The binder covers a stretch of strand surface on chorismate lyase from Actinomycetes, along with the loops and helical residues that border it. It is a 70-residue minibinder with two helices.

Target sequence: MDSRDIDDAQDLDQAVRTISLWARDTDNFTQIVSRWLQCPVEYVLLSQSRRTVTEEHATALDIPIDSVALHRHGLLQVTSPGSPIVVADVRATVVERRLSPSAQEALRQGKIPLGVVLGEYRLRRHTRAVTPTAEEDCQGQQALRVKATLTTAGELVAVVDETIYRRLLNYWGTPPGHQIEERKEA

Starting binder sequence: DREFREFLERIYARLRHYARRLRELFDESSDSGGDDDDDSLYRRARFILIMAYNDLRDDFRRYLRRRRRR

Computed backbone of the complex, before any changes:
């Protein structure tokens, strides 16, 4: 038996290229993940707090150093027997004062992704970087990092840093429920 | 038995990785002050355990697949 499966490596490279193109073109990160799986994904907020921004984020958002912004950390996962399957990670730094009061309230409730909250406010997303993830960081766990900025009506409101996990790529094109069971072949 | 040993080594690496993430979570919670709530700590710990389960299951399925290819 050969030591490597070359077709699997080519399939992985093609998958990374495809989802990278989608990440560059989308205004809604959750939608590309759902599109990939051909099923809905669940958003789970892990934490949300107000903290001083980094110098990098202050520059990217055009706000003073020492500004306080809302930091959100959430997950995208898929329902599965036994345990949820985590497929992506979303971190955002949000300038709350630039949002409408209704958008601020929706964010405080923590039940839906930032991109969905902002969708009613002429959200535009500007993908800044799409980087395949080095295996050293997570022992082959991560596939892709995406960095973007969000505007509403032309005003910068957030920076986002999103991670696509390698297991998401393994589920491409399989119907819900079937994706998990059919993808456990050798 | 080489494949089984490699599988066990992968499992041990996963367990060390997620144990470290849990330790870091508790250290971060101790340092962060008063704004984070107990529900946030619980959700983040649960996430680490779910990720551990996801990875261990993937490793086990990969091991079984390799055995069948022989």
């Amino acid at each position: 038996m050969d030591s490597r499966d070359i077709d699997d490596a080519q399939d992985l490279d093609q998958a990374v290229r495809t989802i990278s193109l989608w990440a560059r073109d989308t205004d809604n990160f959750t939608q590309i993940v759902s599109r990939w799986l051909q099923c809905p994904v669940e958003y789970v907020l892990l934490s949300q707090s107000r903290r001083t921004v980094t110098e990098e984020h202050a520059t990217a958002l055009d706000i003073p150093i020492d500004s306080v912004a809302l930091h959100r950390h959430g997950l995208l996962q898929v329902t599965s027997p036994g345990s949820p399957i985590v497929v992506a990670d979303v971190r955002a730094t949000v300038v709350e004062r630039r949002l409408s009061p209704s958008a601020q309230e929706a964010l405080r409730q923590g039940k839906i992704p930032l991109g969905v909250v902002l969708g009613e406010y002429r959200l535009r997303r500007h993908t800044r970087a799409v980087t395949p993830t080095a295996e050293e960081d997570c022992q082959g766990q991560q596939a892709l990092r995406v960095k973007a900025t969000l505007t509403t009506a032309g005003e910068l409101v957030a920076v986002v840093d999103e991670t696509i996990y390698r297991r998401l790529l393994n589920y491409w094109g399989t119907p819900p429920g079937h994706q998990i069971e059919e993808r456990k072949e050798a | 038995d080489r494949e089984f040993r490699e599988f066990l080594e992968r499992i041990y690496a996963r367990l060390r990785h997620y144990a470290r993430r849990l330790r870091e979570l508790f250290d971060e919670s101790s340092d962060s002050g008063g704004d984070d709530d107990d529900d946030s700590l619980y959700r983040r710990a649960r996430f680490i355990l779910i990720m551990a389960y996801n990875d261990l299951r993937d490793d086990f399925r990969r091991y079984l697949r390799r055995r069948r290819r022989r």

All structures and outcomes here are computed predictions, plausible but not checked by experiment. Each variant is compared with the parent sequence, the best design up to that point, and every replacement is in the binder.

Q: What does Y53S/N54K/R61H/R65Q, all in the second helix, do to the complex?

A: It brings a large predicted loss, and the binder can no longer be placed reliably. In the parent sequence, Tyr53 rests on target Ser83, while Asn54 hydrogen-bonds to the backbone of target Pro84 and Val86. Neither arginine has a stable contact, so positions 53 and 54 are the likelier causes.

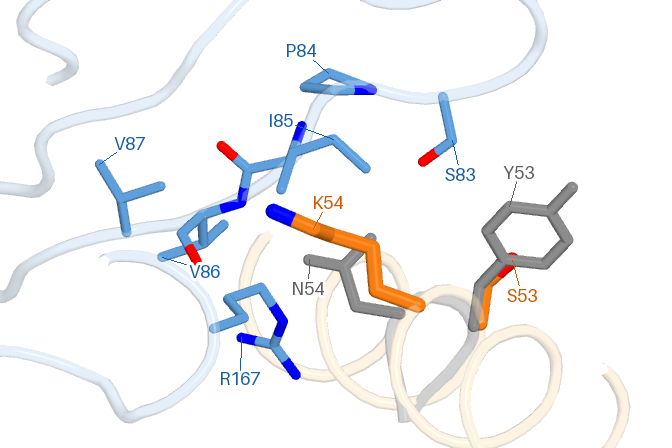
N54K/Y53S overlaid on the earlier pose near target Ser83, Pro84 and Val86, with old side chains gray, new ones orange and target residues blue. In every panel, a dashed line is a polar contact in that particular model; the text goes by what most predictions agree on, which may be fewer bonds.

Q: How does R57P, in the same helix, fare?

A: The calculation strongly disfavors it and finds no convincing binding mode. Binder Arg57 only grazes target Ser80, Pro81, Ile85 and Tyr171. Proline lacks the backbone hydrogen that a helix relies on, so it probably distorts the helix carrying the interface.

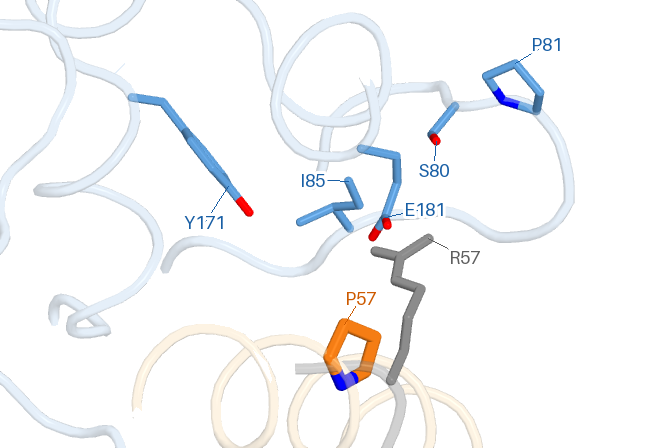
R57P beside target Ser80, Pro81, Ile85 and Tyr171.

Q: What about Y18F/N54D/D55V/R65M, which spans both helices?

A: This variant is predicted to destabilize the complex greatly, leaving its arrangement uncertain. Binder Asp54 lacks asparagine's hydrogen-bond donor, and Val55 cannot keep the salt bridge from Asp55 to target Arg167. Either could matter, whereas binder Tyr18 and Arg65 have no lasting contacts to lose.

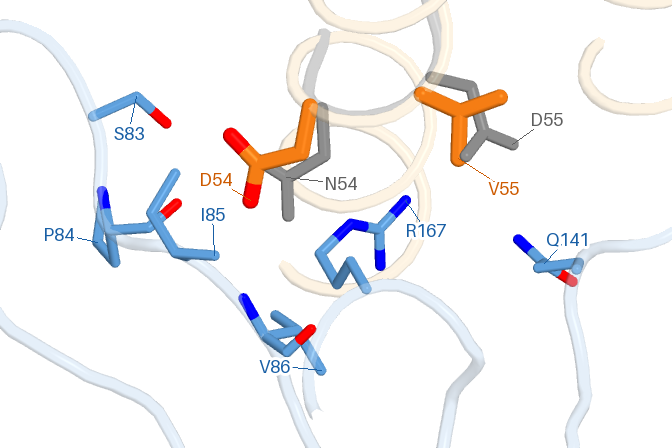
N54D/D55V overlaid on the earlier pose near target Pro84, Val86 and Arg167.

Q: What happens with R43L, earlier in the second helix?

A: The prediction is essentially unchanged, and the parent sequence stays. Binder Arg43 hydrogen-bonds to the backbone of target Leu45 and Leu46, while the new leucine lies against Leu46. Nonpolar contact may compensate for the missing bonds.

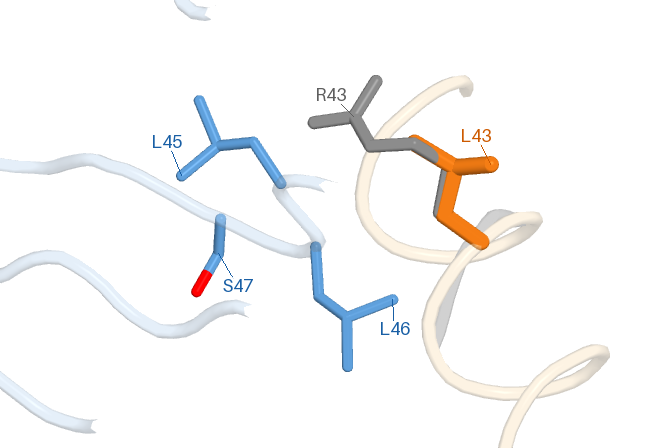
R43L next to target Leu45, Leu46 and Ser47.

Q: What comes of F47Y, which adds a hydroxyl to a ring in the second helix?

A: It is a predicted gain and becomes the parent sequence. Binder Phe47 touches target Leu46 and Leu75. With the binder repositioned, tyrosine keeps both, adds target Val44, Gln77 and Val86, and hydrogen-bonds to Gln77. A ring with a polar tip seems well suited to this hydrophobic patch with a glutamine at its edge.

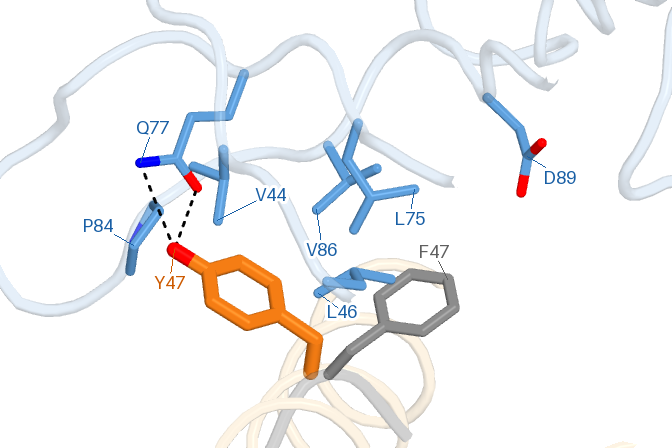
F47Y among target Val44, Leu46, Leu75, Gln77 and Val86.

Q: How does R14E/R43G/D55E/R69K compare?

A: It is disfavored by the calculation. The binder shifts, and Glu14, in its first helix, loses the hydrogen bond that Arg14 makes to the backbone of target Gln139. Binder Gly43 hardly reaches target Leu46, and Glu55 touches target Gln141 instead of pairing with Arg167. Position 69 stays out of contact, but the other three effects cannot be separated.

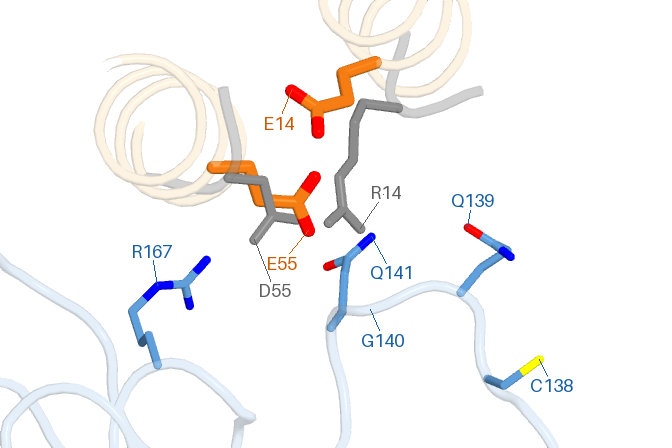
D55E/R14E with target Gln139, Gln141 and Arg167.

Q: What is the effect of R65L, near the binder's C-terminus?

A: There is no appreciable predicted change, and it is not kept. Binder Arg65 only brushes target Arg4, and leucine finds no regular partner, so little seems to be at stake.

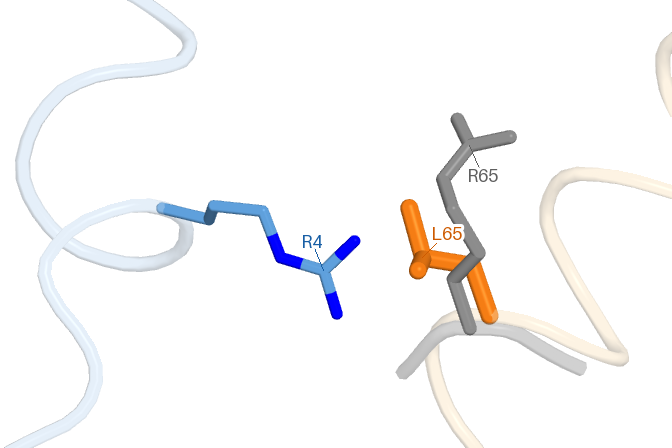
R65L near target Arg4.

Q: And A13Y, in the first helix?

A: It comes out about level with the parent sequence, which is retained. Tyrosine settles against target Gln139, which alanine scarcely reaches, but the added contact brings no evident benefit.

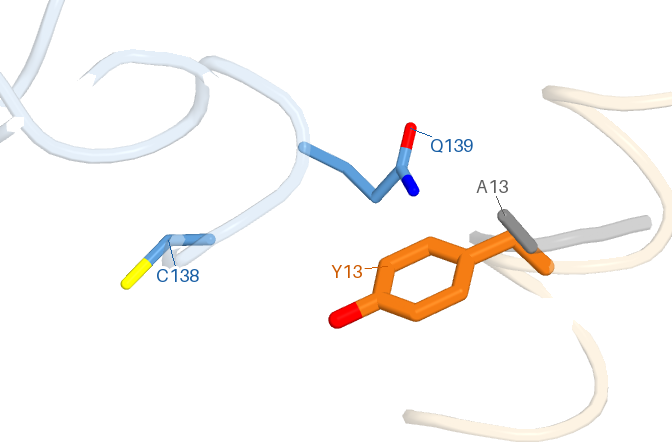
A13Y beside target Cys138 and Gln139.

Q: What follows from R43L/Y47F/N54R/R61L?

A: A large predicted loss follows, with no dependable placement of the binder. Binder Phe47 lacks the hydroxyl available to target Gln77, and Arg54 puts a long, charged chain where asparagine meets the target backbone. Leu43 and Phe47 are tolerated together in the R43L variant, and binder Arg61 has no firm contact, so suspicion falls mainly on N54R.

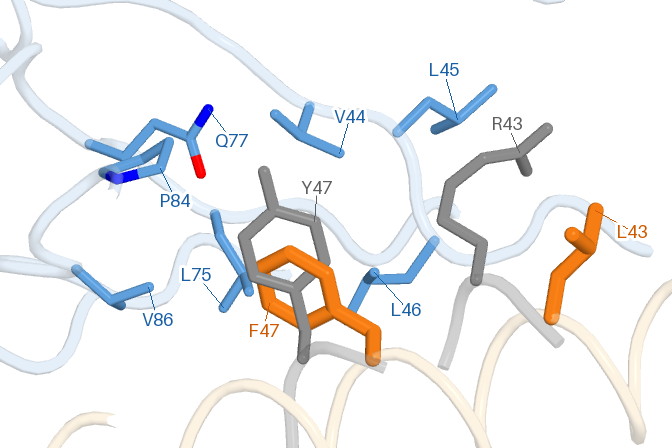
Y47F/R43L with target Leu45, Leu46, Leu75 and Gln77.

Q: How does the complex respond to Y47Q alone?

A: The replacement is predicted to destabilize it severely. Of tyrosine's five target partners, glutamine keeps only Leu75. The binder moves, separating its Arg44 from target Leu46 and its Met51 from target Val86 and Tyr165. Hydrogen-bonding ability apparently cannot substitute for the ring's broad surface.

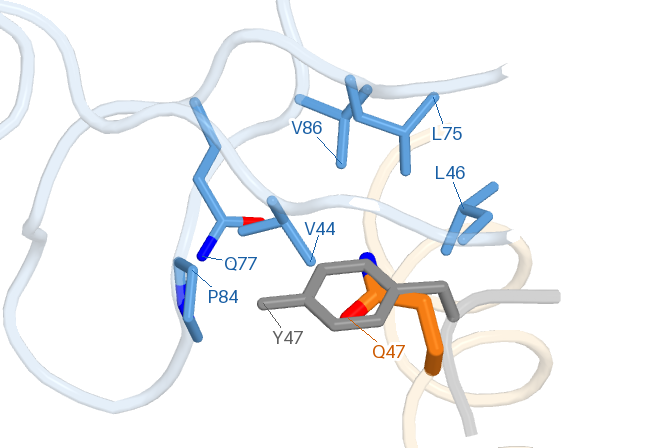
Y47Q facing target Leu46, Leu75, Gln77 and Val86.

Q: What does R14P/D36R/S40R/R69F do?

A: The result is a predicted loss. In a shifted complex, binder Pro14 gives up the hydrogen bond to the backbone of target Gln139, and Arg40 loses serine's bond to the backbone of target Leu46. Binder Asn54 gains contact with target Ile85, while positions 36 and 69 remain unengaged. The lost bonds and a proline in the first helix may all contribute.

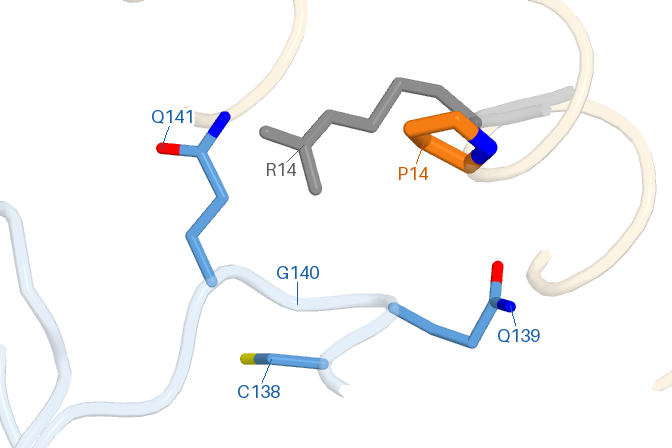
R14P near target Gln139, Gly140 and Gln141.

Q: Where does R14L/N54E/R66E/R69A lead?

A: It is strongly disfavored by the calculation. Binder Glu54 forms a salt bridge with target Arg167 and still bonds to the Val86 backbone, but no longer to Pro84. Binder Leu14 loses target Gln139, and as the binder moves, its Tyr18, Ile50 and Tyr53 part from target Gln141, Pro84 and Ser83, respectively. Positions 66 and 69 have no regular partner before or after. One new charge pair apparently cannot offset so many losses.

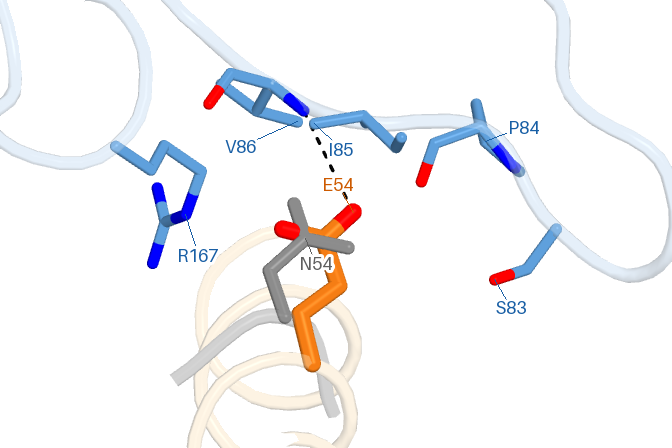
N54E with target Pro84, Ile85, Val86 and Arg167.

Q: How does R10K/H17Y/S40E/D58Y fare?

A: The calculation favors it, and all four replacements enter the parent sequence. Binder Tyr17 lies against target Gln139 and Gln141, where histidine only skims Gln141. Tyr58 trades a salt bridge with target Arg167 for contact with Asn170, and Glu40 trades a bond to the target's Leu46 backbone for contact with Ser47. Binder Lys10 sits near target Arg166, a potentially repulsive pairing.

Elsewhere, binder Tyr18 and Met51 gain contacts with target Arg167, and binder Asn54 with target Ile85, while binder Arg44 leaves target Leu46. The new aromatic packing may help, but no replacement is tested alone.

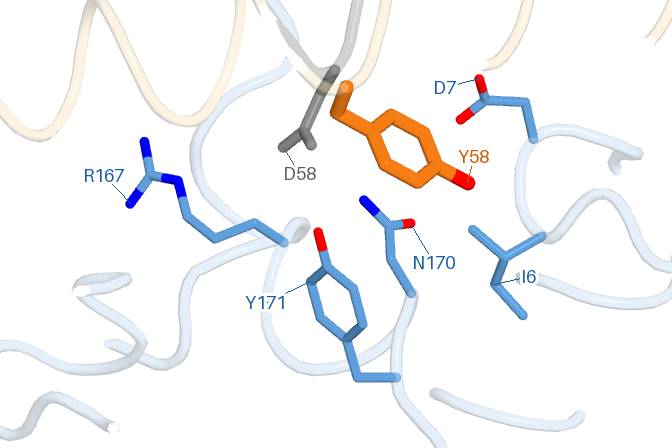
D58Y near target Arg167, Asn170 and Tyr171.

Q: What happens with E40T/R43W/Y47F/N54W, along the second helix?

A: The predicted loss is large, and no trustworthy arrangement emerges. All four positions touch the target in the parent sequence, where binder Arg43, Tyr47 and Asn54 supply hydrogen bonds. Removing those groups while introducing two bulky tryptophans plausibly spoils the fit.

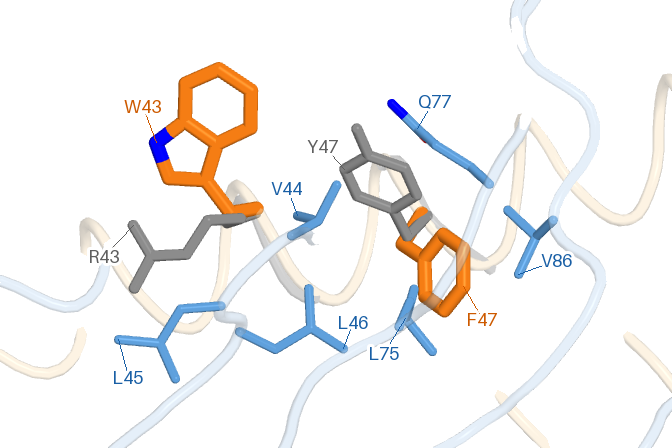
Y47F/R43W overlaid on the earlier pose near target Leu45, Leu46 and Gln77.

Q: What about E3I/R14A/M51A/Y58D?

A: Together they are predicted to destabilize the complex substantially. Binder Ala51 keeps target Val86 and bonds to Arg167 through backbone, but loses methionine's contact with target Tyr165. Binder Asp58 leaves target Asn170 to hydrogen-bond with Tyr171, while positions 3 and 14 have little or no contact either way. The binder shifts and gains some contacts, yet its Tyr47 loses target Val86 and the Gln77 hydrogen bond, and its Arg57 loses a bond to target Ser80. Methionine may help seat the helix, though this variant cannot isolate its role.

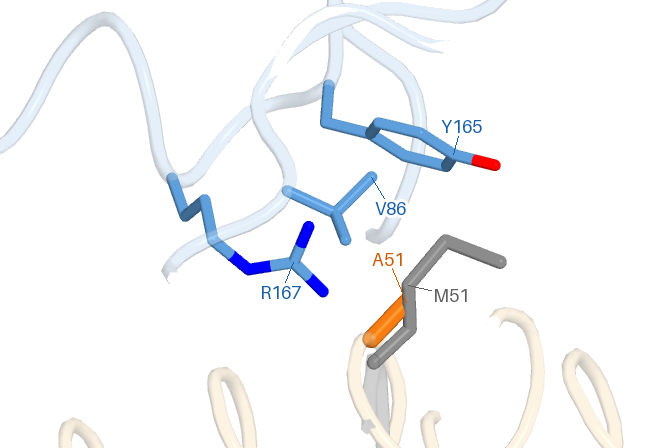
M51A with target Val86, Tyr165 and Arg167.

Q: What does D31R, a charge reversal in the binder's loop, do?

A: It makes no real difference to the prediction and is not carried forward. Neither side chain engages the target consistently.

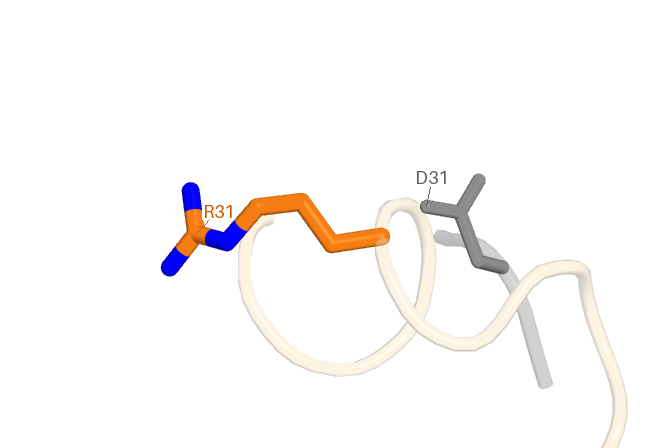
D31R, with the old binder overlaid on the new pose and no target residue close enough to draw.

The best design overall carries R10K/H17Y/S40E/F47Y/D58Y. It is a large predicted gain over the start, and its interface is modelled with confidence.

Final binder sequence: DREFREFLEKIYARLRYYARRLRELFDESSDSGGDDDDDELYRRARYILIMAYNDLRYDFRRYLRRRRRR

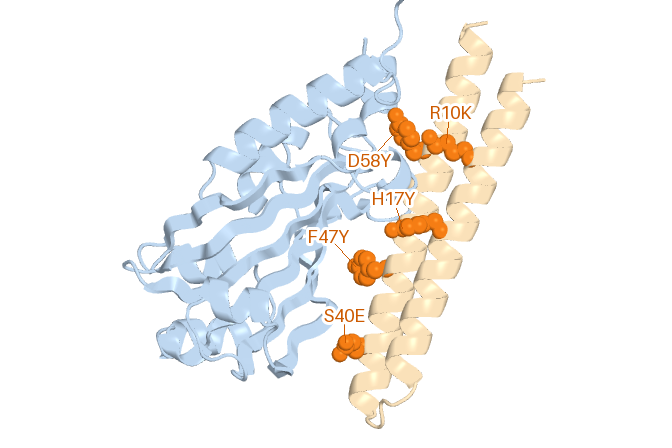
The whole final complex, with the target pale blue, the binder pale orange and side chains that differ from the start as orange spheres.

Against this target, the predictions favor an unbroken second helix with an aromatic ring at position 47, preferably tyrosine, covering target Val44, Leu46, Leu75 and Val86 and bonding to Gln77. They also appear to favor a compact amide, binder Asn54, against the backbone of target Pro84 and Val86. Every variant replacing it is strongly disfavored, although each has other changes too.

Combined variants lend more tentative support to a long nonpolar Met51, an acidic Asp55 facing target Arg167, and tyrosines at binder positions 17 and 58. Binder Tyr18, Ile50 and Tyr53 extend the modelled interface, and its Arg62, Arg65 and Arg66 meet the target's acidic Asp5, Asp7 and Asp8. Binder positions 13, 31, 43 and 65 tolerate the single replacements tried. The predictions argue against proline within the helices, removing the ring at 47, and charged or bulky side chains at 54.